Mutating a minibinder against a DUF4313 domain-containing protein

The target was a DUF4313 domain-containing protein from Eubacteriales.

Target sequence: MKEFKTLGYDWECGHEDLIIRVLSYADRKRLYIGLYKEENGEWEDFGNLTVNLPHEDVKKNEAFIDHNFFESKLQFIKKYQLGEILPETAVSGYCTFSKVAFDLDRLEEFDPDGVCAYRELHGEKSSSEDEEEDLDDYTLIKKMHDLTERYLTLDDGLSSAEKAAFLKVEIAEVAYAFYINNVFS

Starting binder sequence: MKKNEKELKEEPINDNVLIILGVDDEGYFVKVKFYKDGSDEPVMVYEFIVDDEELIEELYELHLEGLEEMSKEVKKLREKKEKLKKKQ

All structures and binding effects described here were computed, and would need to be confirmed by experiment.

The first candidate carried L55I+E69I in the binder's helix, where L55 rested on target L152 and E69 grazed target A172. It ranked higher than the starting design and became the current lead. I55 made little contact with L152, but I69 packed against target K168 and A172. A nonpolar side chain probably suited the alanine and the lysine's hydrocarbon stem, although neither mutation was tested alone.

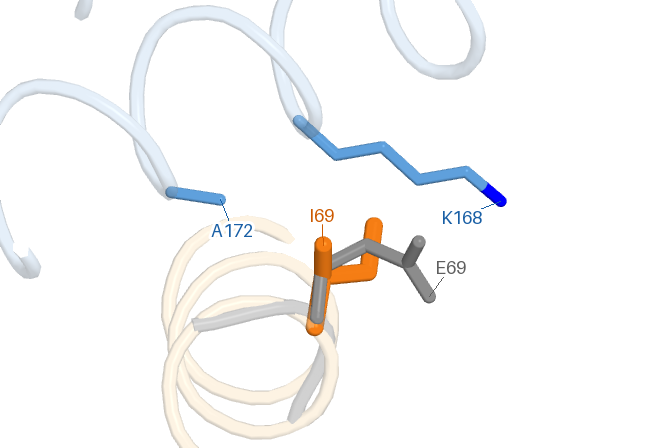
E69I beside target K168 and A172, with the old side chain gray, the new one orange and target residues blue. Throughout, dashed lines are the polar contacts of just the one model drawn; the text goes by what most predictions agree on, which may be fewer bonds.

F48W+L77R+R78Q came next. Binder F48 lay against target M144, H145 and T148, while L77 and R78 covered target F184, with R78 also hydrogen-bonding to target Y179. The candidate ranked lower than the lead. The binder shifted, W48 missed M144, R77 met target Y176, and Q78 only brushed F184. Uncovering that ring and losing the hydrogen bond may both have contributed.

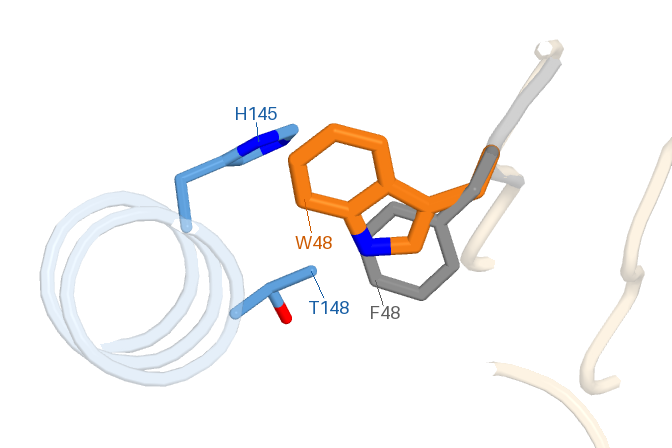
F48W near target H145 and T148, with the old binder overlaid on the new pose.

K36T+L77W altered a binder loop lysine at the edge of target N182, V183 and S185, along with the leucine on F184. Predicted affinity fell. W77 reached target I180 as well as F184, but binder F34 lost target Y179 and V183, and binder V43 lost N182. The added bulk may not have repaid the looser packing nearby.

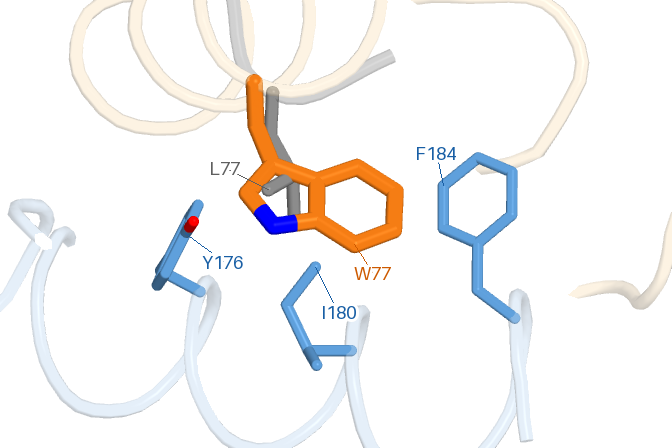
L77W near target Y176, I180 and F184, with the old binder overlaid on the new pose.

L59Y+V74W enlarged two binder helix residues: L59, which touched target T148, Y151 and L152, and V74, which touched target Y176 and Y179. By the model, this candidate was far less likely to bind. It could not be placed reliably on the target, perhaps because one or both rings were too large to fit.

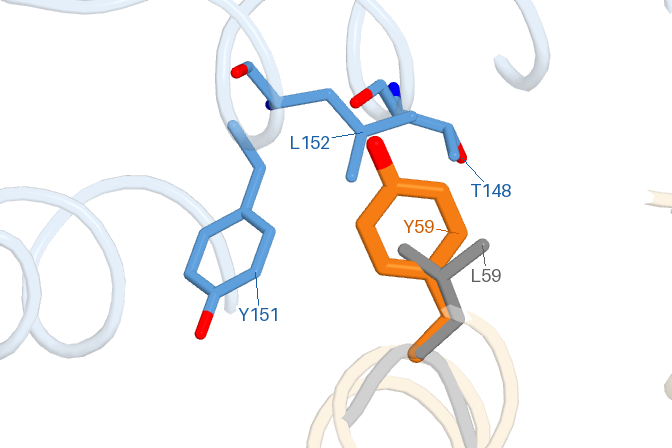
L59Y near target T148, Y151 and L152, with the variant overlaid on the earlier pose.

L59Q+I69D put polar groups in place of the same leucine and of the isoleucine lying on target K168 and A172. The ranking dropped steeply. Again no dependable complex emerged, consistent with a need for nonpolar packing at one or both sites.

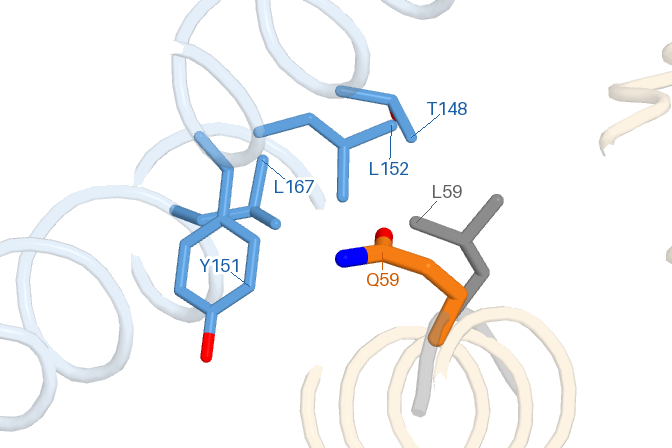
L59Q with target T148, Y151, L152 and L167.

In E65S+V74F, the binder gave up a glutamate salt-bridged to target K168 and the valine on Y176 and Y179. The pair was expected to reduce affinity. In a shifted pose, S65 scarcely reached K168, F74 lay on target Y179 and F184, and binder R78 lost its hydrogen bond to Y179. Either the missing charge pair or the larger side chain could have been responsible.

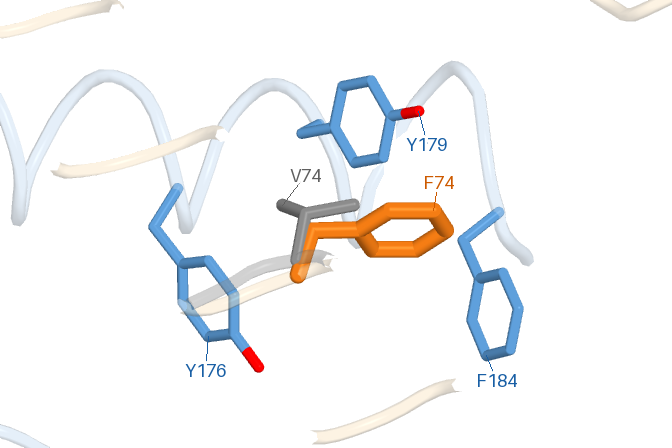
V74F near target Y176, Y179 and F184, with the old binder overlaid on the new pose.

M44F+G66A+E73K followed. Binder M44, on a strand, contacted target I141, F178 and N182; in the helix, G66 skimmed target K168, I171 and A172, and E73 leaned on Y176. This candidate ranked higher and became the current lead. F44 kept the methionine's partners and added target D137, A66 packed against all three of the glycine's neighbors, and K73 kept Y176 while forming a salt bridge to target E173. Fuller packing and complementary charge were plausible causes, though their shares could not be separated.

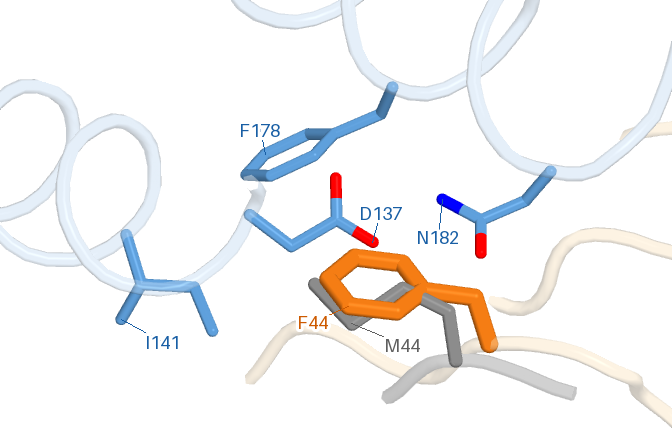
M44F among target D137, I141, F178 and N182.

Y46K+E65D replaced the binder tyrosine on target M144 and F178 and shortened the glutamate paired with K168. Binding became less likely in the model. K46 hydrogen-bonded to target H145 but left the tyrosine's nonpolar partners, and D65 appeared too short to maintain the salt bridge.

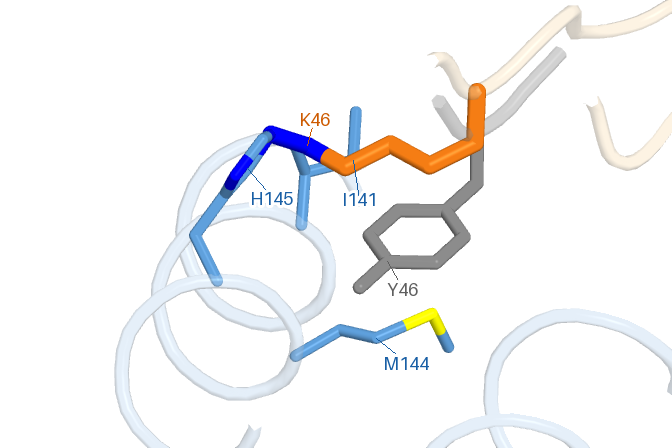
Y46K near target I141, M144 and H145, with the old binder overlaid on the new pose.

Y46R+F48W+I69P changed that tyrosine again, together with binder F48 on target H145 and I69 on K168 and A172. It ranked far below the lead, and its position on the target was uncertain. Proline lacks the backbone hydrogen that helices use for bonding, making it a likely contributor, but the strand mutations could also have mattered.

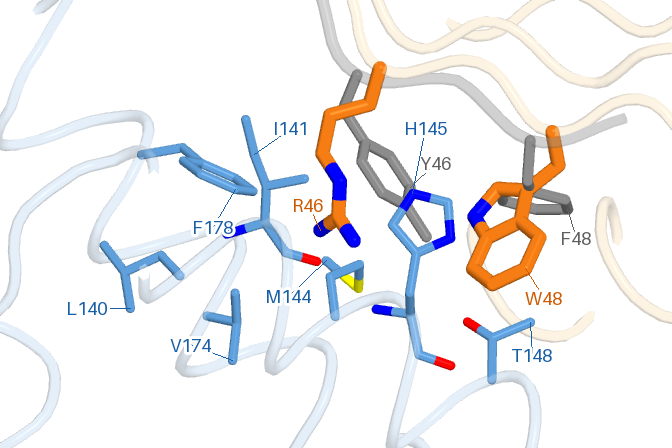
Y46R+F48W near target M144, H145, T148 and F178, with the variant overlaid on the earlier pose.

K36V+I69E exchanged a binder lysine, now hydrogen-bonded to the backbone of target N182, and the isoleucine on K168 and A172. A large loss of affinity was predicted. V36 could not make that hydrogen bond, E69 kept only K168, and binder E65 lost its salt bridge. A second acid near the target lysine seemed a poor substitute for nonpolar contact.

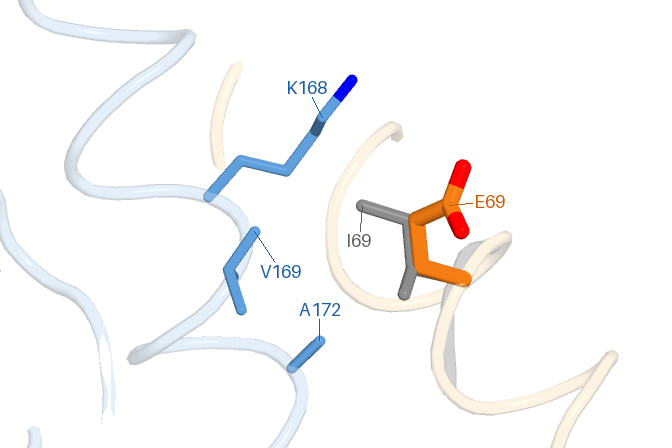
I69E with target K168, V169 and A172.

L59Y+A66Y placed tyrosines where the binder's leucine met target T148, Y151 and L152 and its alanine met K168, I171 and A172. The candidate ranked much lower and yielded no trustworthy pose. Crowding was a reasonable explanation, since a methyl group had been enough to reach the target from position 66.

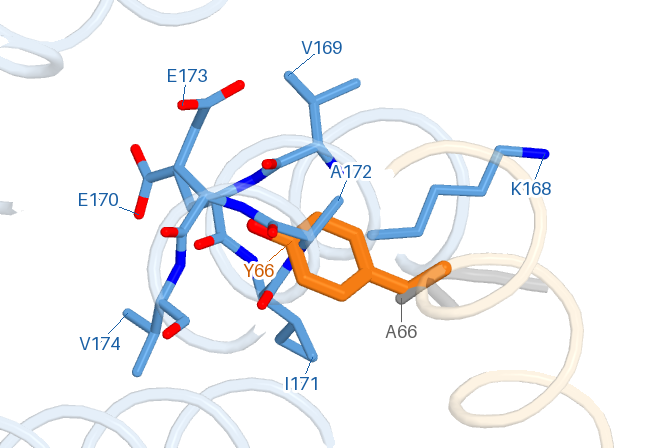
A66Y beside target residues K168 through V174, with the variant overlaid on the earlier pose.

Y46L+E47A changed adjacent binder strand residues, the tyrosine on target M144 and F178 and a glutamate in faint contact with H145. The model rated it less likely to bind. L46 retained M144 but lost F178, while A47 remained marginal. Hydrophobicity alone may have been insufficient without the reach of the ring.

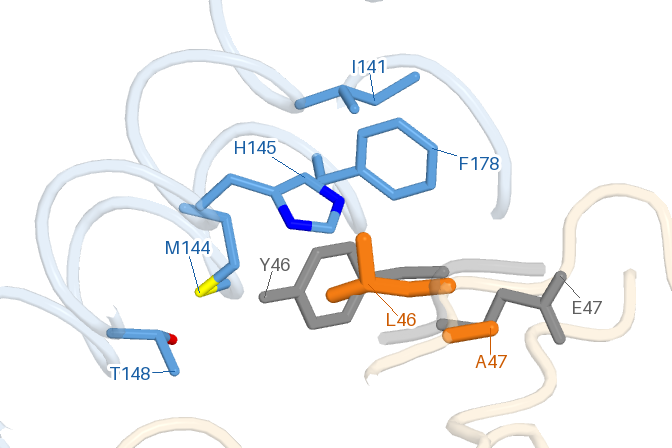
Y46L+E47A with target I141, M144, H145, T148 and F178.

N14D+N16D+I69S involved binder N14, which brushed target Y179; N16, which hydrogen-bonded to Y179 and packed against it and V183; and I69, on K168 and A172. Expected affinity declined sharply. D16 preserved the asparagine's contacts, but D14 had no lasting contact and S69 hardly touched A172. Lost packing at position 69 was again a suspect, as were the added negative charges.

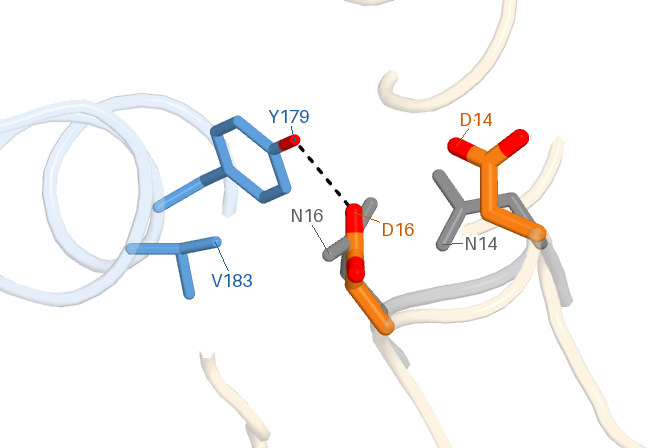
N14D+N16D near target Y179 and V183.

F44Y+E58Y added a hydroxyl to the binder ring among target D137, I141, F178 and N182, and replaced a glutamate just touching target Y151. This pair ranked far lower. Y58 packed against Y151, while Y44 kept only I141 and F178. The hydroxyl may have been poorly accommodated, but these modest contact changes did not explain so large a drop.

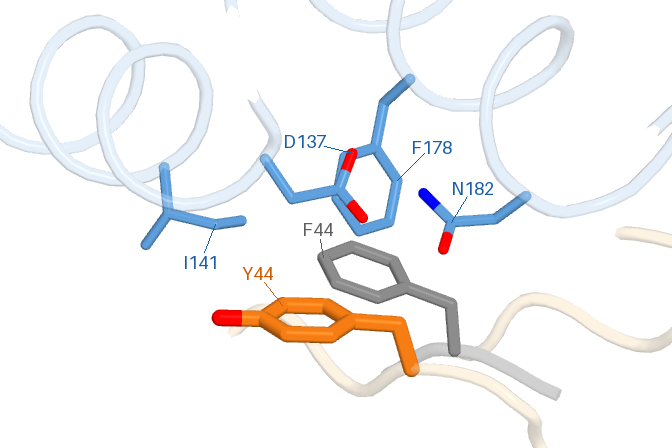
F44Y among target D137, I141, F178 and N182.

F34L+L59F swapped residue types between binder F34, on target F178, Y179 and V183, and L59, on T148, Y151 and L152. Binding was computed to be much less likely. L34 held only F178 and F59 only T148, suggesting that the first site needed a broad ring and the second could not seat one.

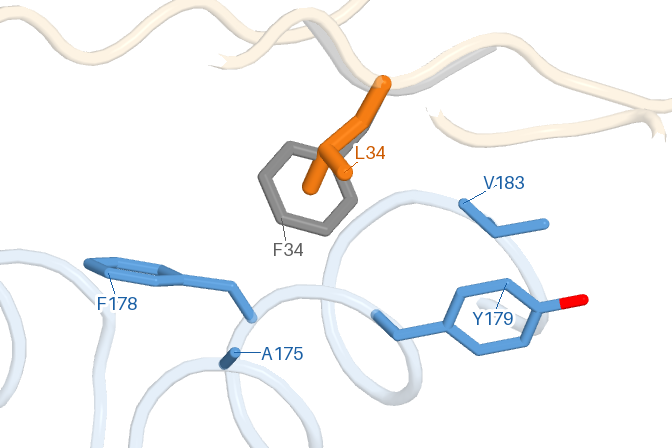
F34L with target A175, F178, Y179 and V183.

L59V+H63Y shrank the same leucine and enlarged the binder histidine one turn away, which touched target M144 and I171 and hydrogen-bonded to T148. The mutations were expected to enhance affinity, and this candidate became the current lead. V59 kept T148 and L152 but released Y151, which binder E58 now contacted. Y63 preserved the histidine's interactions and added packing on T148, while binder Y46 gained target I141 and a hydrogen bond to H145. The smaller residue may have made room for the larger, though only the pair was evaluated.

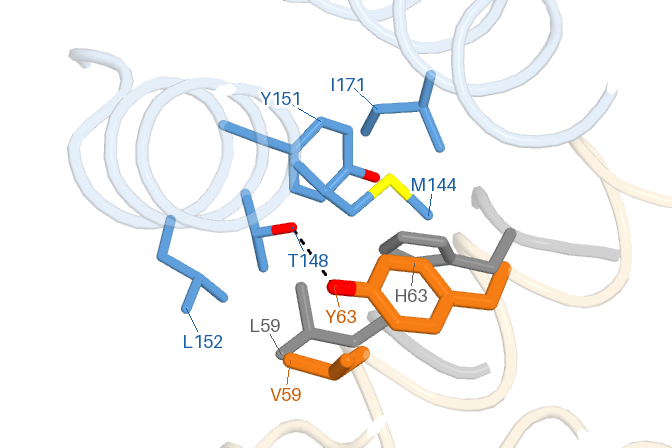
L59V+H63Y with target M144, T148, Y151, L152 and I171.

N14S+I19L+S39E affected binder N14, at the fringe of target Y179, and two residues without persistent target contacts. The ranking was essentially unchanged, so the lead was retained. None of the new residues engaged the target steadily, which probably explained the indifference.

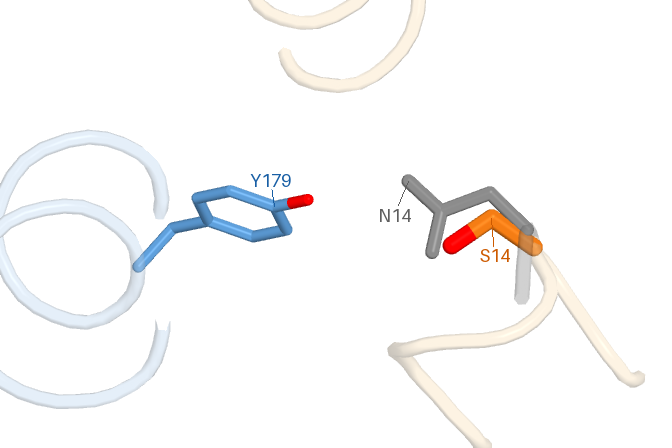
N14S near target Y179.

D25E+R78K+Q88N changed two binder loop residues that made no lasting target contact, plus the arginine on target Y179 and F184. By the model, it was about as likely to bind as the lead, which stayed in place. K78 only grazed Y179, and binder N16 lost its hydrogen bond to that residue. The contacts did not show why these losses were tolerated.

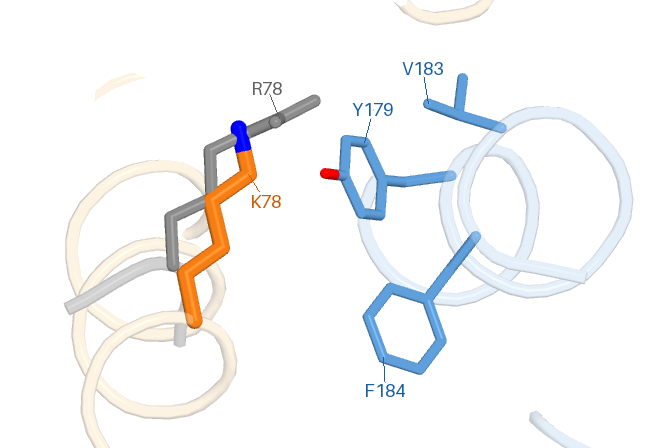
R78K near target Y179, V183 and F184.

The best design overall carried M44F+L55I+L59V+H63Y+G66A+E69I+E73K. It ranked far higher than the starting binder, and its interface was predicted with confidence.

Final binder sequence: MKKNEKELKEEPINDNVLIILGVDDEGYFVKVKFYKDGSDEPVFVYEFIVDDEEIIEEVYELYLEALEIMSKKVKKLREKKEKLKKKQ

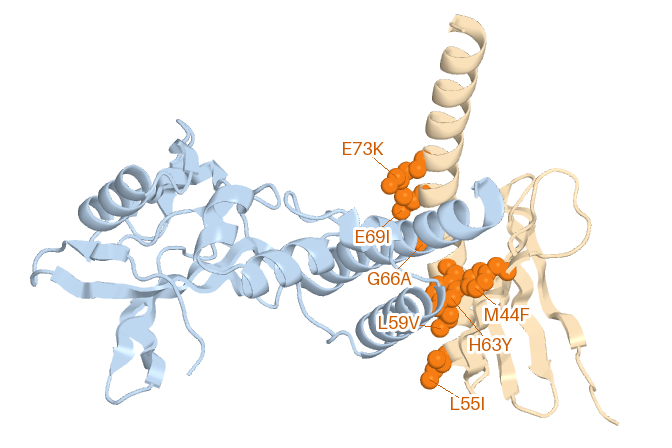
The final complex, with the target pale blue, the binder pale orange and the mutated side chains as orange spheres.

For this target, the predictions favored a binder that covered the nonpolar faces of its helices with closely fitted side chains. On the binder's strands, that meant aromatic F34, F44 and Y46 around target F178. On its helix, it meant a compact aliphatic residue at 59, tyrosine at 63 against target T148, and alanine at 66 and isoleucine at 69 over target A172, with V74 on target Y176 and Y179 and L77 on F184. Charges complemented this packing, with binder E65 paired to target K168 and binder K73 to target E173.

The predictions disfavored aromatic residues at binder positions 59, 66, 74 and 77, polar residues or proline at 69, glutamine at 59, tyrosine at 44, tryptophan at 48, shorter side chains at 65, and removal of the rings at 34 and 46. Every candidate combined mutations, so each of these single-position preferences remained an inference.